The starting design is a nanobody (VHH) modelled in complex with a DUF4176 domain-containing protein.

Target: MNNKKLLPLGSIIYLQEGTQKLMIVGRGVIFDDEETGEQVFADYMGVLYPLGLQTESTIFFQHENIDKVVFEGYSDEEEDRFLEIYNTWTKTLTVPRKVIK

Starting nanobody: QVQLQESGGGLVQPGGSLRLSCAASGFTFSKFDMYWVRQAPEKGLEWVSTIKAKDGTTYYKDSVKGRFTVSRDNAKNTLYLQMNSLKPEDAAQYYCAKIVTIYFALFGTLIESMYRGQGTQVTVSS

Residues are numbered sequentially along each chain, not by an antibody scheme. All structures and effects described here are computed, not measured.

The nanobody's CDR3 lays a hydrophobic stretch, Ile102 to Phe107, across target strand residues Val29, Ile30, Met45 and Phe60 and target helix residues Phe82, Ile85, Tyr86 and Trp89. CDR1 meets the target from Glu34 to Gly37, while binder Tyr115 and Arg116 reach target Glu56.

The first variant, Ala105Pro in CDR3, is a better predicted binder. Alanine touches target Trp89; proline keeps that contact and adds target Ile30, although binder Ile102 loses touch with target Val29. The ring may fill the space between strand and helix while stiffening the loop. The edit is carried forward.

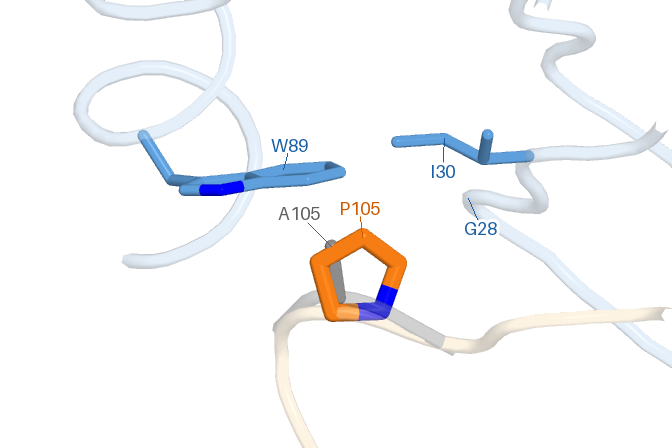
Ala105Pro, with the old side chain in gray, the new one in orange, and target Gly28, Ile30 and Trp89 in blue. These views use one predicted model apiece and draw its polar contacts as dashes; a bond that most other predictions lack is treated as absent in the text.

Phe32Met, in CDR1, brings a large predicted loss against the best design so far. Phenylalanine rests against target Asp32, Glu34 and Gly37, whereas the methionine variant cannot be placed reliably. A flexible chain may be a poor substitute for a flat ring here, and phenylalanine stays.

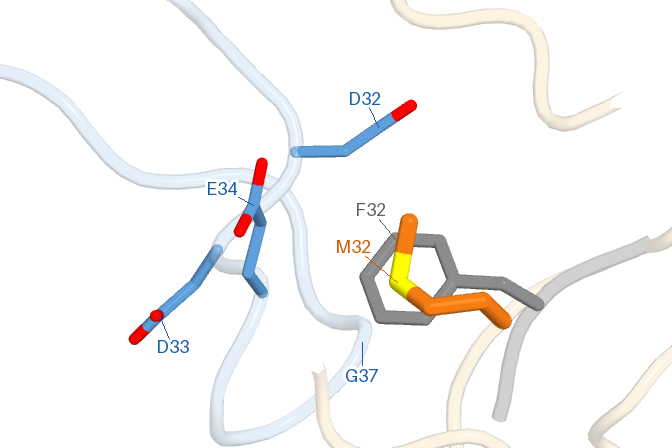
Phe32Met with target Asp32, Asp33, Glu34 and Gly37.

With Thr57Lys in CDR2, predicted affinity is essentially unchanged. Neither residue makes lasting contact with the target, so the added charge presumably has no partner. Binder Ile102 regains target Val29 without evident benefit, and the edit is set aside.

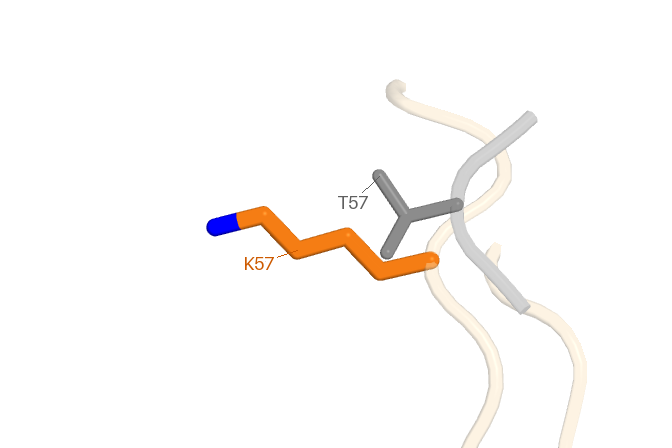
Thr57Lys, with no target residue near enough to be drawn.

Leu106Trp, in CDR3, makes predicted affinity fall. Leucine nestles among Phe82, Ile85, Tyr86 and Trp89 of the target helix, and tryptophan trades Ile85 for target Gly28. Nearby, binder Phe104 loses target Gly26 while binder Ile102 picks up target Val29. The bulky ring seems to shift the loop's seating, a reminder that a hydrophobic site also selects for shape. Leucine is retained.

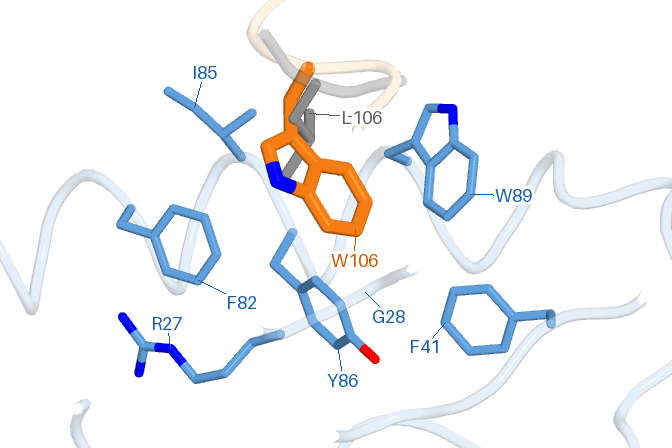
Leu106Trp among target residues including Gly28, Phe82, Ile85, Tyr86 and Trp89.

The CDR3 edit Thr101Ser gives no clear predicted change. Both side chains merely graze target Ile30, Phe31 and Asp32, which suggests that threonine's extra methyl group contributes little. The edit is not kept.

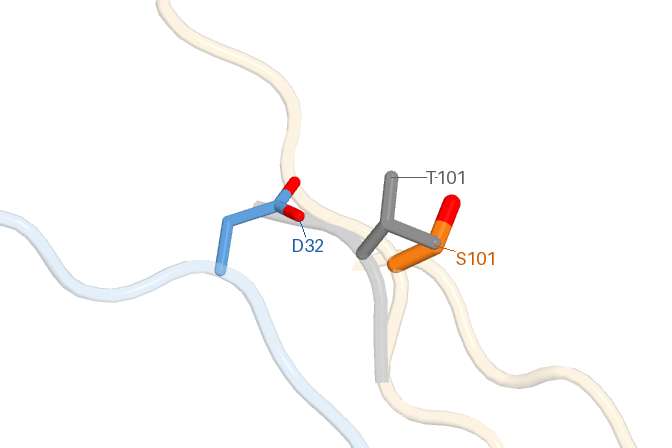
Thr101Ser beside target Asp32.

Phe107Val, also in CDR3, leaves predicted binding about level. Phenylalanine leans on target Phe82, and the shorter valine finds no consistent partner. That aromatic contact appears dispensable, but with nothing gained the design keeps phenylalanine.

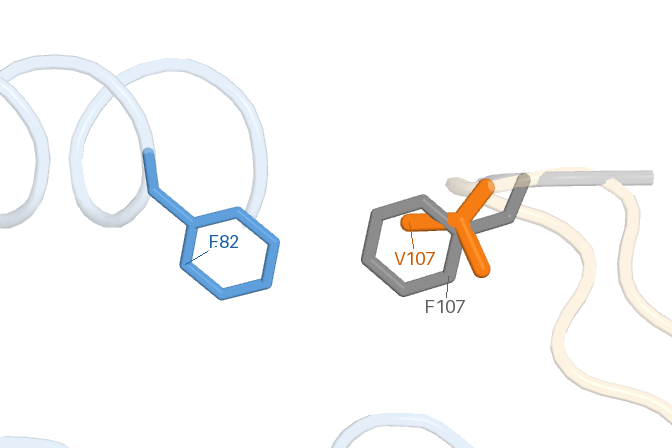
Phe107Val beside target Phe82.

The Tyr103Phe variant is a comparable predicted binder. Either ring at this CDR3 position lies against target Ile30, and the hydrogen bond between the two residues' backbones persists. The hydroxyl group seems to add little, and the best design so far is unchanged.

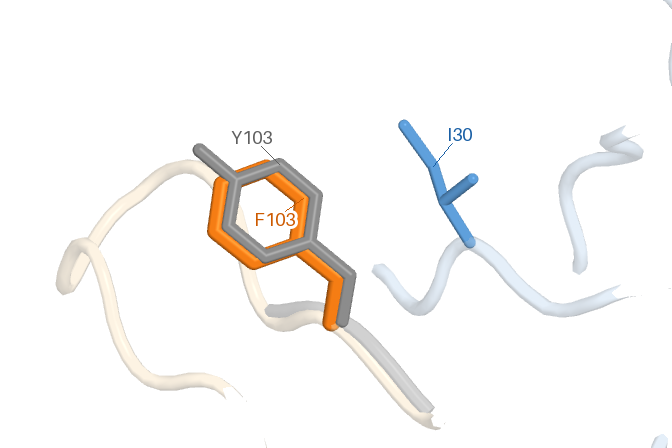
Tyr103Phe with target Ile30.

In CDR1, Lys31Val yields neither a predicted gain nor a loss. Lysine touches target Thr36, and valine touches both Thr36 and Gly37. Although this target loop is acidic, the positive charge does not appear essential, and the added contact brings no clear advantage. Lysine remains.

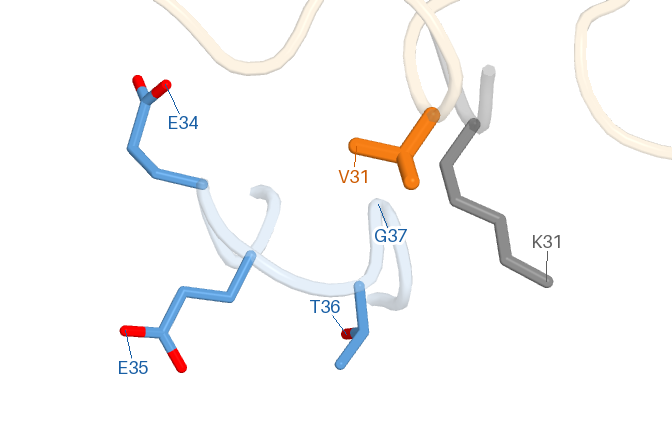
Lys31Val with target Glu34, Glu35, Thr36 and Gly37.

Phe104Asp, in CDR3, gives a far poorer predicted binder. Phenylalanine covers Gly26, Val29 and Met45 on the target's strands; with aspartate, no dependable bound arrangement emerges. The likely reason is that a short, charged side chain gives up hydrophobic contact and is costly to strip of water against a nonpolar surface. The edit is dropped.

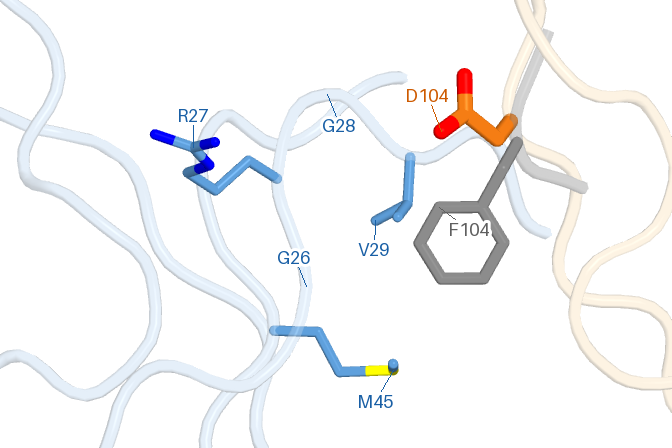
Phe104Asp with target Gly26, Arg27, Gly28, Val29 and Met45.

With Val100Gln, near the start of CDR3, predicted affinity rises. Valine has no stable contact with the target, while the longer glutamine brushes target Phe31 and Asp32, and binder Ile102 recovers target Val29. Such light contacts explain the result only in part; greater reach or a better seated loop may contribute. The edit joins Ala105Pro in the best design so far.

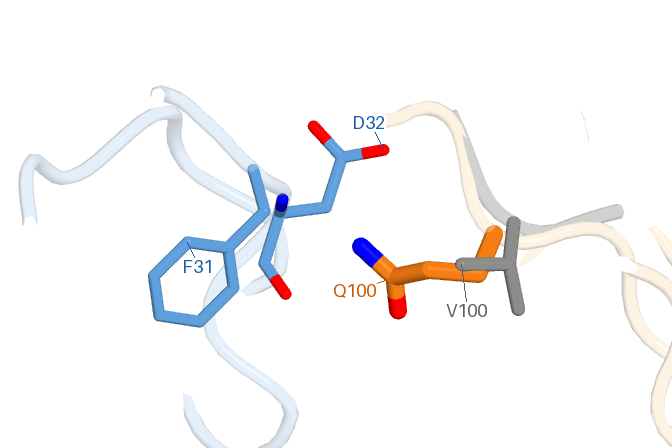
Val100Gln beside target Phe31 and Asp32.

Thr28Ala, in CDR1, is predicted to bind about as well as that design. Threonine contacts target Glu35 and hydrogen-bonds to its backbone, and alanine does neither. The main-chain hydrogen bond to target Glu34 survives, however, and may be enough to hold this part of the loop. Threonine is kept.

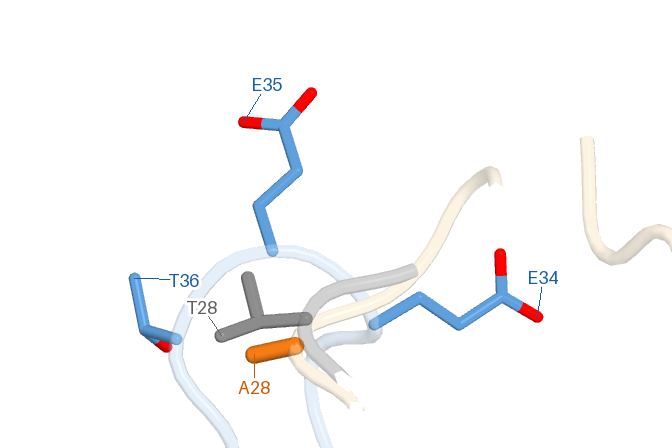
Thr28Ala with target Glu34, Glu35 and Thr36.

Back in CDR3, Tyr103Ile leaves predicted affinity roughly where it is. Side-chain packing against target Ile30 disappears, but the backbone hydrogen bond to that residue holds. An aromatic ring thus seems unnecessary here, and the branched isoleucine is generally well suited to an extended backbone. The edit is not carried forward.

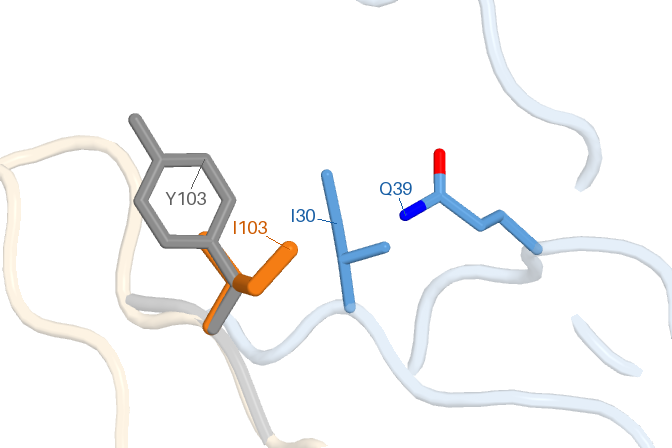
Tyr103Ile with target Ile30 and Gln39.

Tyr115Lys, at the end of CDR3, makes little difference to predicted binding. Lysine lies against target Glu56, as tyrosine does. Opposite charges might be expected to help, but no salt bridge appears, and water often weakens such attractions at a protein surface. Tyrosine stays.

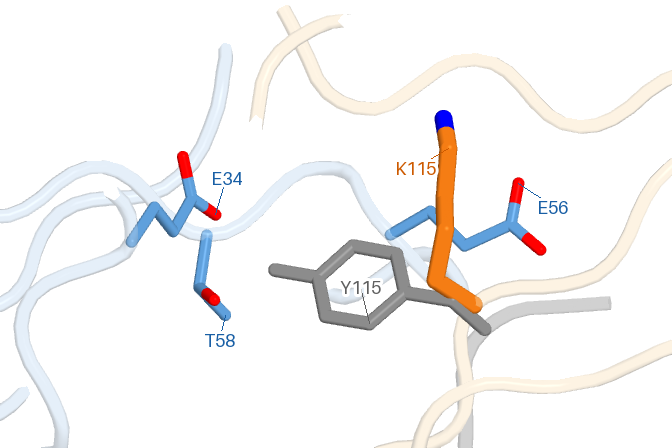
Tyr115Lys with target Glu34, Glu56 and Thr58.

The CDR3 edit Ser113Leu produces a predicted gain. Serine makes no persistent contact, whereas leucine reaches Thr58 in a target loop. The added nonpolar contact plausibly outweighs binder Phe104 parting from target Gly26. The edit is carried forward with Val100Gln and Ala105Pro.

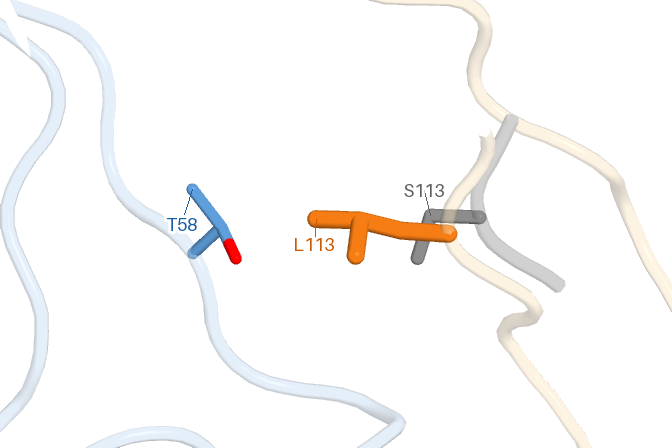
Ser113Leu beside target Thr58.

Tyr103Gly makes a poorer predicted binder than the best design so far. The backbone hydrogen bond to target Ile30 remains and the side-chain contact goes. Isoleucine loses that same contact without penalty, so contacts alone do not explain the difference. Glycine's flexibility may make the bound shape of CDR3 costlier to adopt. Tyrosine is retained.

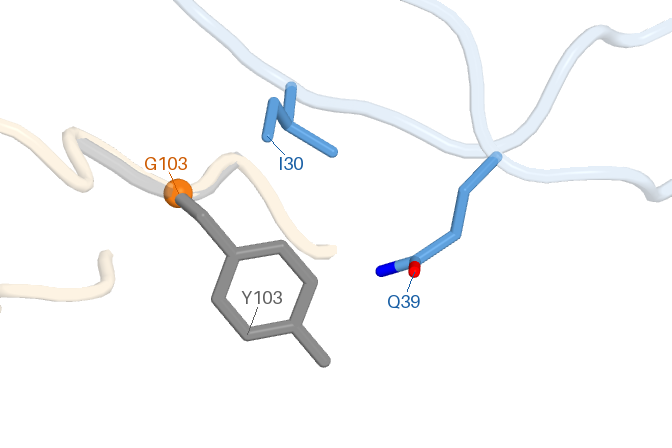
Tyr103Gly with target Ile30 and Gln39.

With Tyr115Asn, predicted affinity holds about steady. Tyrosine's contact with target Glu56 gives way to a glancing approach to target Thr55 and Glu56. Together with the lysine variant, this suggests that the position tolerates quite different sizes and charges. The edit is left out.

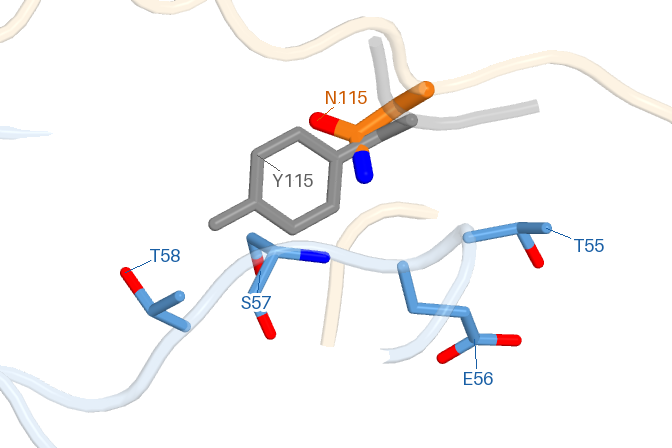
Tyr115Asn with target Thr55, Glu56, Ser57 and Thr58.

The best design overall combines Val100Gln, Ala105Pro and Ser113Leu. It is a far better predicted binder than the start, though its interface is modelled with only moderate confidence. In it, binder Gln100 rests against target Phe31.

Final nanobody: QVQLQESGGGLVQPGGSLRLSCAASGFTFSKFDMYWVRQAPEKGLEWVSTIKAKDGTTYYKDSVKGRFTVSRDNAKNTLYLQMNSLKPEDAAQYYCAKIQTIYFPLFGTLIELMYRGQGTQVTVSS

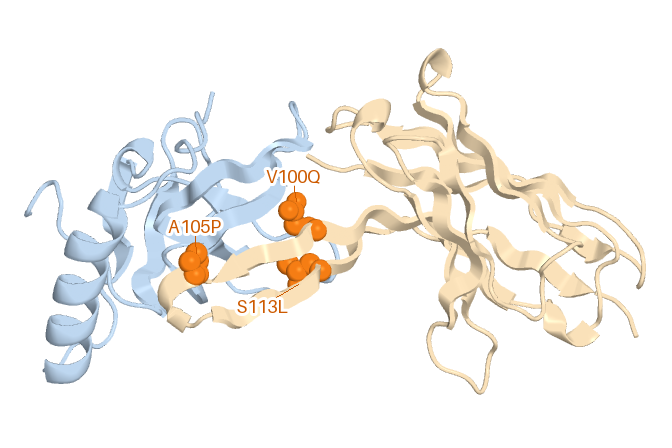
The final complex, with the target in pale blue, the binder in pale orange and the side chains from Val100Gln, Ala105Pro and Ser113Leu as orange spheres.

Against this target, the predictions favor a hydrophobic, well-ordered CDR3 spanning the strands and the helix. On the binder, that means phenylalanine at 104 over target Val29, proline at 105 between target Ile30 and Trp89, and leucine at 106 against the helix's aromatic residues. Binder Ile102 also sits on the strands, though no variant tests it. Binder position 103 pairs with the target through its backbone and accepts tyrosine, phenylalanine or isoleucine.

Around that core, the predictions favor the ring of binder Phe32 near target Glu34 and Gly37, and side chains long enough to reach the target at 100 and 113, here glutamine and leucine. Binder positions 28, 31, 57, 101, 107 and 115 tolerate the substitutions tried. The binder changes to avoid, as modelled, are above all aspartate at 104 and methionine at 32, followed by the bulk of tryptophan at 106 and the flexibility of glycine at 103.